Mutating a nanobody against a DUF2795 protein

The target is a DUF2795 domain-containing protein from Actinomycetes, and the sequence used may be just one domain of it.

Target sequence: MAFQVTQVQKSLSGFDYPGSPQDLAHHAERQGAGSELVETLRGLKKDSFDGPSAVMQEFGARTRSAARTPEAV

Starting nanobody: EVQLVESGGGLVQPGGSLTLSCAASGFTVSSYHMAWYRQAPGKKRELVAGIAYYGVLLYDDSVKGRFTISRDNAKNSVYLQMNSLRAEDTAVYYCARDDDDDDNDDNDVWGQGTLVTVSS

A model of the two together, with the target as the first chain:
């Protein structure tokens, strides 16, 4: 299963955080997301998500680790 | 000791292909979310592609259809196949491990980076 970043972000647009995997899946389904993405969201292991970055992290996306790399030097 | 070592970067012509490799030590790649990021001069580090430990793949929109992330559990390695390369793909590419159950950045592991230059 492969998803694009904007596909996932659009499925969660307007969601009122925090929320559970079931809350996210229900919201994505109402937004018209495909069944593969809806079931992926429903199966997420974390109990609650505080924002869209936390959800994207479950898809293997990391955006907050820049401070731990040598690039800032 | 946990480490990630990227390799495979280099100079390539537009339209060309490269394969990046990320060799992991100290942990099993299939037990973690793994991803490739890139950073061009003067730009923020951005996601290129991710592979969740349970096999779901995520691609930045700009690389979908051109780049493919994969892993080889027997070699404990993650790969990024880059096709149809463009000047805009010029960046330092980083492999990263991420933990889906941890909101503490101390568990993140990054490689040193490998430079990809796409000459016009």

The site takes in the target's N-terminal strand (A2 to Q4), a helix including M56 to F59, and the following loop, which carries R62, R64 and R68. At the start, the nanobody's CDR2 pairs with that strand, while its aspartate-rich CDR3 faces the helix and loop.

Numbering is sequential along each chain, and residues belong to the nanobody unless labelled as the target's. All structures and effects below are a structural model's predictions, plausible but not checked by experiment.

1. D103E lengthens a CDR3 aspartate that has no consistent contact with the target. So here's the deal with this variant: it is predicted to bind worse, and the starting design remains the parent sequence. The model cannot place it reliably, so the contacts offer no explanation.

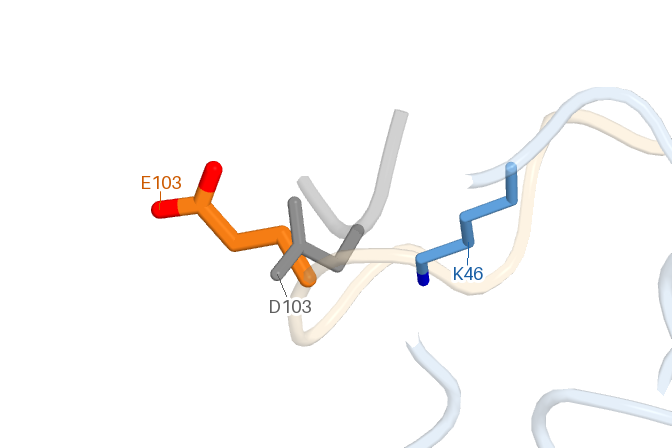
D103E overlaid on the parent's pose near target K46, with the old side chain gray, the new one orange and target residues blue. In every panel, a dashed line is a polar contact in that particular model; the text counts only contacts that most of the models share.

2. D98F replaces a CDR3 aspartate that lies against target Q57 and R62, hydrogen bonding to the former and forming a salt bridge with the latter. Judged against the parent sequence, it confers greatly improved predicted binding and is carried forward. F98 rests on target R62, the D99 backbone bonds to target Q57, and D102 meets target A54. Y37's packing and D105's salt bridge with target R62 are lost. An aromatic face against the arginine probably suits this spot better than a charge does.

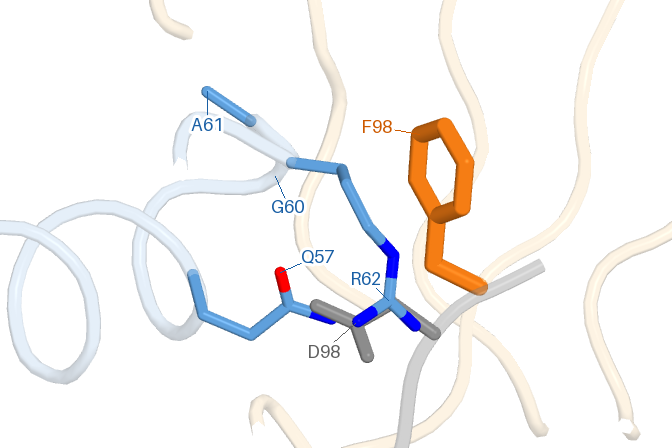
D98F beside target Q57, G60, A61 and R62.

3. D103E and D105G come together in CDR3. D103 now pairs with target R64 but sits near the like charge of target D50, while D105 only grazes target R62 and A66. Modelled in complex with the target, the variant is seemingly a stronger binder, and it becomes the parent sequence. E103 takes over a salt bridge to target K46 from D102 and makes a backbone hydrogen bond to target R64. G105 makes little contact, and D102 leaves target A54. Since D103E alone did worse earlier, its longer reach may help only alongside the flexible glycine or F98.

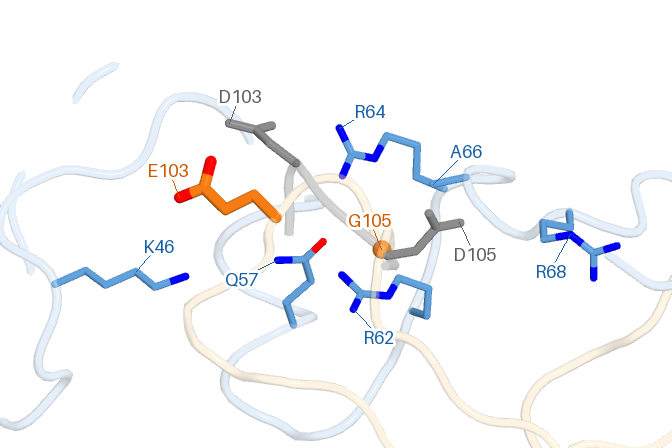
D103E and D105G among target K46, Q57, R62, R64, A66 and R68.

4. L57I and Y59E alter the CDR2 strand. Both old side chains lean on target A2, with the backbone of L57 bonded to target M1 and F3 and that of Y59 to target F3 and V5. Computed for this pair: weaker binding, so neither mutation is kept. I57 preserves leucine's contacts, while E59 keeps the backbone pairing and gains a hydrogen bond to target Q4 but no longer covers target A2. Losing the tyrosine ring is a plausible cost, although this variant cannot separate the two mutations.

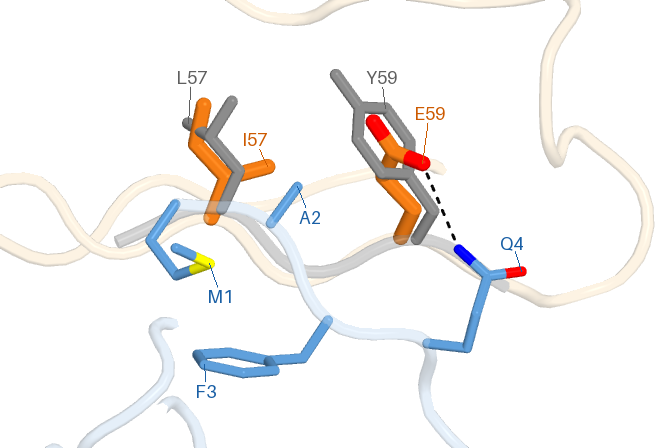
L57I and Y59E along target M1, A2, F3 and Q4.

5. L58V shortens a CDR2 leucine nestled among target F3, Q4, V5, M56 and F59. Here's the deal with L58V: it is predicted to bind far worse, and leucine stays. No dependable pose emerges. Valine probably cannot reach far enough into this largely hydrophobic pocket between strand and helix.

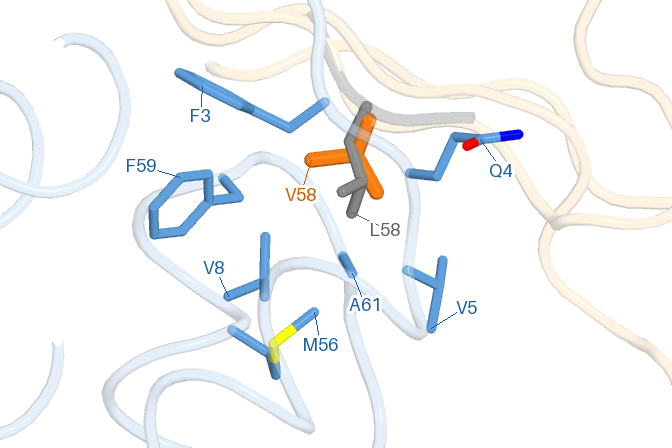
L58V overlaid on the parent's pose among target F3, V5, V8, M56 and F59.

6. F98Q and D100N put amides into CDR3. F98 lies against target A61 and R62, and D100 makes a backbone hydrogen bond to target K46 while sitting near the acidic target E58. Relative to the parent sequence, the pair confers sharply diminished predicted binding and is dropped. Q98 turns to target Q57, and N100 finds no lasting partner. Some contacts appear elsewhere, but the salt bridges from E103 to target K46 and D108 to target R62 disappear. Removing the ring may rearrange the loop, though D100N could contribute too.

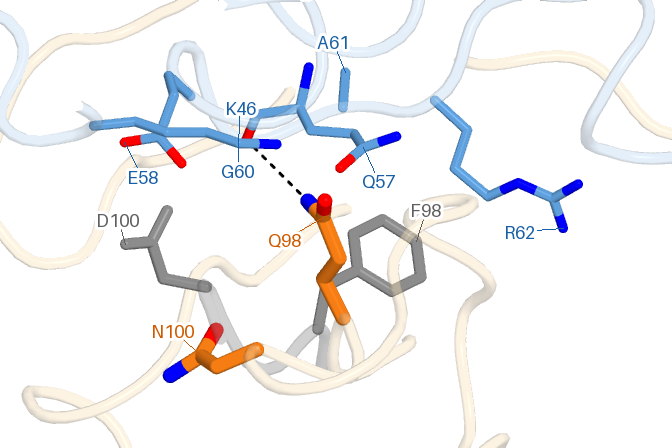
F98Q and D100N near target K46, Q57, E58, A61 and R62.

7. F98L and D108G change the ring that covers target A61 and R62 and an aspartate that pairs with that same arginine. Modelled with the target, this variant looks like a much weaker binder, so the parent sequence stands. L98 contacts target G60 and A61, G108 hardly reaches target R62, and E103 loses target K46. A looser hold on the arginine is the likely problem, and either mutation could be responsible.

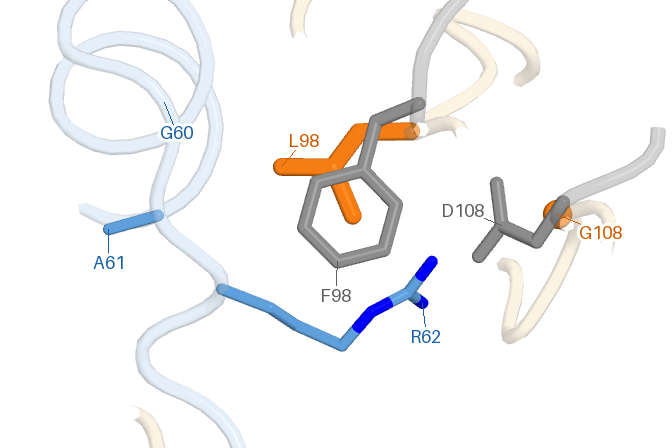
F98L and D108G beside target G60, A61 and R62.

8. F98R, on its own, puts a positive charge in place of the ring on target A61 and R62. Computed for F98R: far weaker binding, so F98 is retained. The pose is too uncertain to read contacts from. Repulsion from target R62, along with the loss of aromatic packing, would be a reasonable explanation.

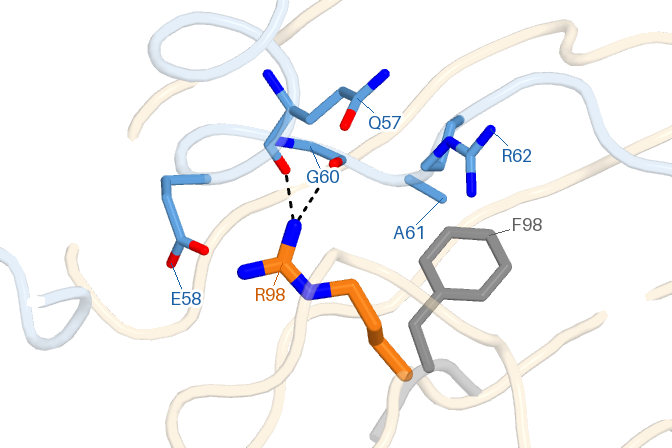
F98R near target Q57, E58, G60, A61 and R62.

9. D99Y places a large aromatic at a CDR3 position that only brushes target R62. The deal here is that predicted binding is far worse, and the mutation is discarded. Y99 makes a backbone hydrogen bond to target R62, but the nanobody sits differently and E103 loses its salt bridge to target K46. D99 may matter more for the loop's shape than for direct contact.

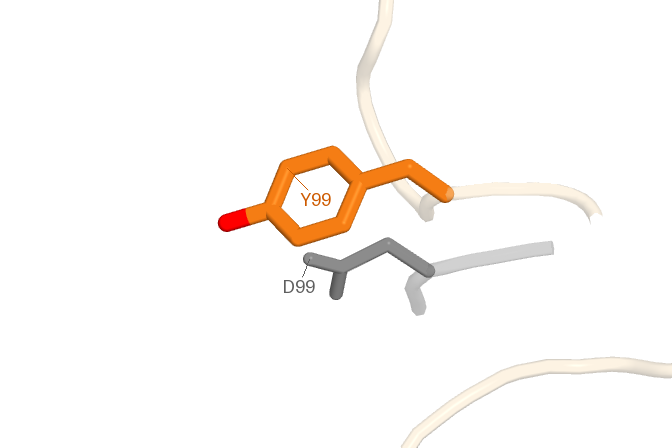
D99Y, with no target residue close enough to be drawn.

10. A35K swaps a small CDR1 residue, in glancing contact with target G60, for a long charged one. Judged against the parent sequence, it confers greatly diminished binding in the model and is not kept. The model settles on no clear binding mode. There is probably too little room for lysine where the target's loop passes.

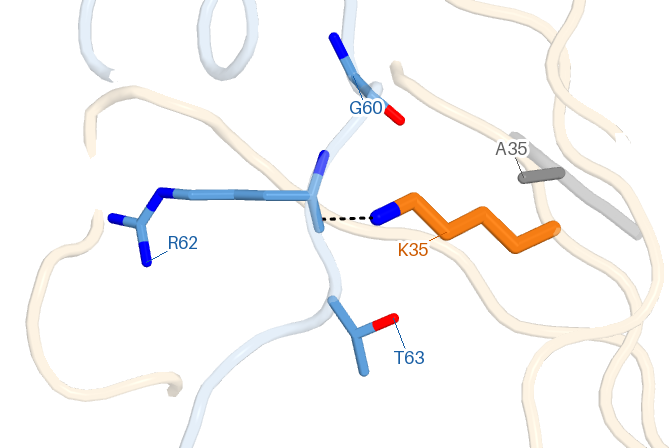
A35K near target G60, R62 and T63.

11. G50K adds a side chain to a CDR2 glycine that lightly touches target F59 and G60. Modelled in complex, the variant is seemingly a far weaker binder, so glycine stays. Again there is no trustworthy pose. Lysine would likely crowd the end of the target's helix and bury a charge there.

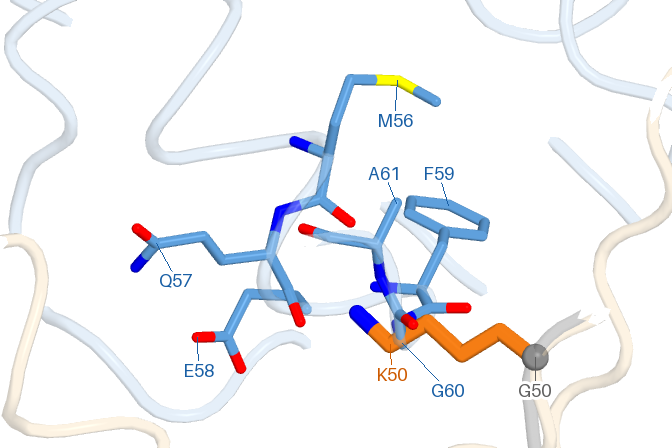
G50K overlaid on the parent's pose beside target M56 through A61.

12. A52T, D100P and N104Y arrive together. A52 in CDR2 skims target E58 to G60, D100 has its backbone bond to target K46 and its charge near target E58, and N104 just reaches target R64. Computed for the trio: tighter binding, making this the new parent sequence. T52 presses on target F59, Y104 and E103 both lie against target R64, and P100 only grazes target E58. V56 also meets target T40, while H33 loses a hydrogen bond to target Q57. Added packing and reduced charge repulsion could both help, but no single mutation can take the credit.

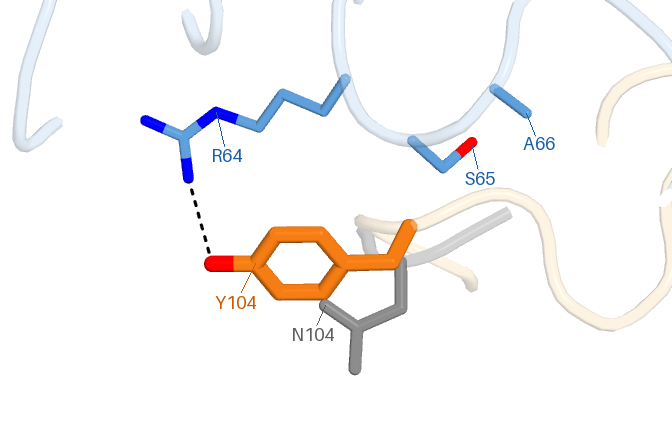
N104Y beside target R64, S65 and A66.

13. L57W and F98W introduce tryptophans. L57 pairs with the target's strand and touches target A2, while F98 covers target A61 and R62. So here's the deal with this variant: it is expected to bind far worse, and both mutations are dropped. Its placement on the target is unresolved. An indole may be too bulky at either position or at both.

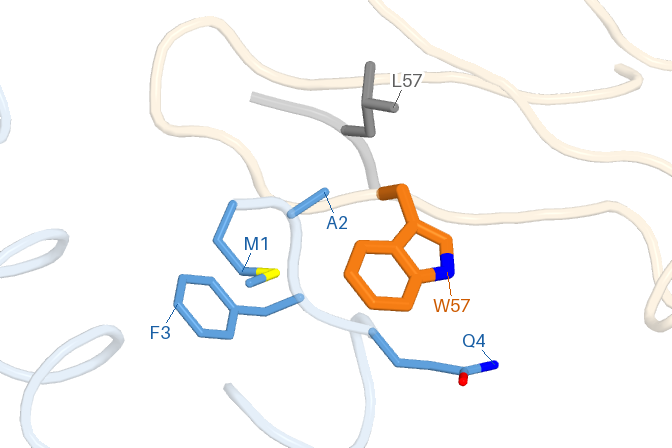
L57W along target M1, A2, F3 and Q4.

14. L58D puts an acid where leucine contacts target F3, V5, M56 and F59. Compared with the parent sequence, it confers much poorer predicted binding and is rejected. The model finds no convincing pose. Burying a carboxylate is costly, and together with L58V this suggests that the pocket needs both leucine's length and its hydrophobicity.

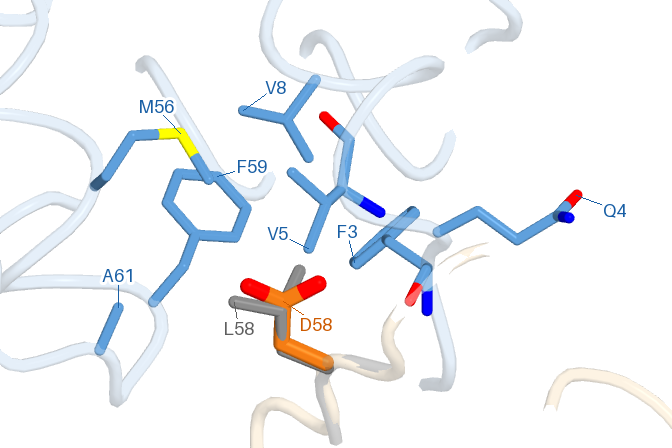
L58D overlaid on the parent's pose among target F3, V5, V8, M56 and F59.

15. Y104H trades the tyrosine lying on target R64 for a smaller, more polar ring. Modelled with the target, the variant appears to be a weaker binder, so Y104 stays. H104 merely brushes target R68, and E103 loses its packing and salt bridge with target R64 and its backbone bond to target R62. W110 gains contact with target T69. Tyrosine probably helps hold the arginine where E103 can also engage it.

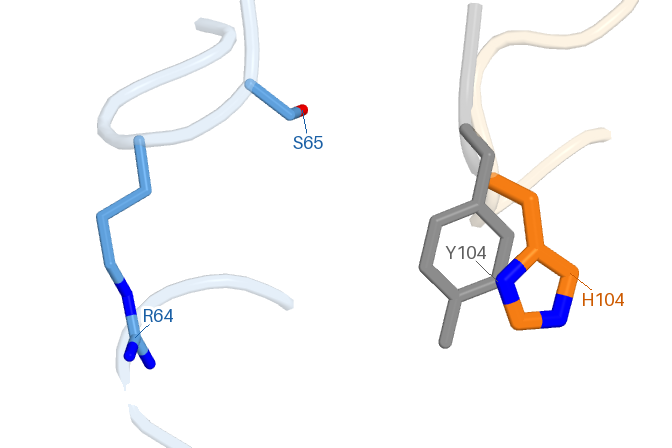
Y104H beside target R64 and S65.

16. L57I, now alone, changes the leucine that touches target A2 and pairs through its backbone with target M1 and F3. Computed for L57I: tighter binding, and the mutation is kept. I57 makes the same contacts, so these do not explain the gain. Elsewhere, Y54 adds a hydrogen bond to target E58 and Y104 settles against target A66. Beta-branched isoleucine may steady the paired strand. The result also points to Y59E as the liability in variant 4, although the parent sequence was different there.

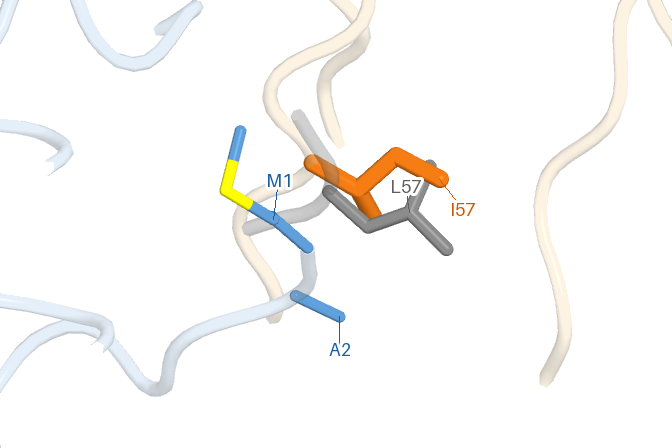
L57I beside target M1 and A2.

Variant 16 is the best design overall. It carries A52T, L57I, D98F, D100P, D103E, N104Y and D105G, has a confidently modelled interface, and is predicted to bind far better than the starting nanobody.

Final sequence: EVQLVESGGGLVQPGGSLTLSCAASGFTVSSYHMAWYRQAPGKKRELVAGITYYGVILYDDSVKGRFTISRDNAKNSVYLQMNSLRAEDTAVYYCARFDPDDEYGDNDVWGQGTLVTVSS

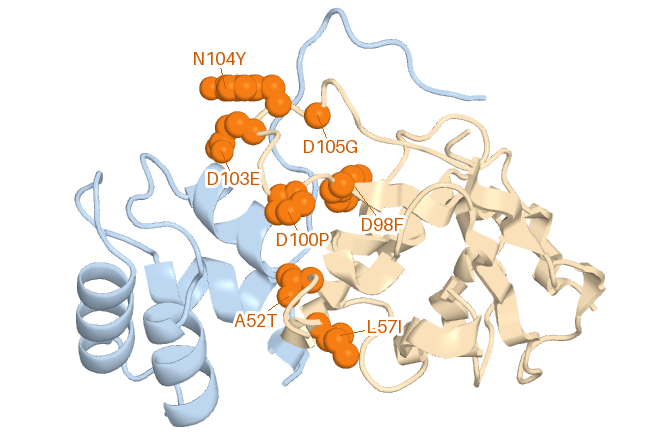
The whole final complex, with the target pale blue, the nanobody pale orange and side chains that differ from the start as orange spheres.

For this target, the predictions favor a CDR2 strand that pairs with the target's N-terminus, with isoleucine at 57, tyrosine at 59 and, especially, leucine at 58 filling the pocket of target F3, V5, M56 and F59. T52 and V56 extend that packing. In CDR3 they favor aromatic rings against the target's arginines: F98 on target R62 and Y104 on target R64. Acids around those rings supply salt bridges, from E103 to target K46 and R64, D106 to target R68, and D108 to target R62.

The predictions disfavor a shorter or acidic residue at 58, arginine at 98, tyrosine at 99, histidine at 104, and lysine in place of the small residues at 35 and 50. Glutamate at 59 and glutamine, leucine or tryptophan at 98 also look unpromising, though each was seen only alongside another mutation.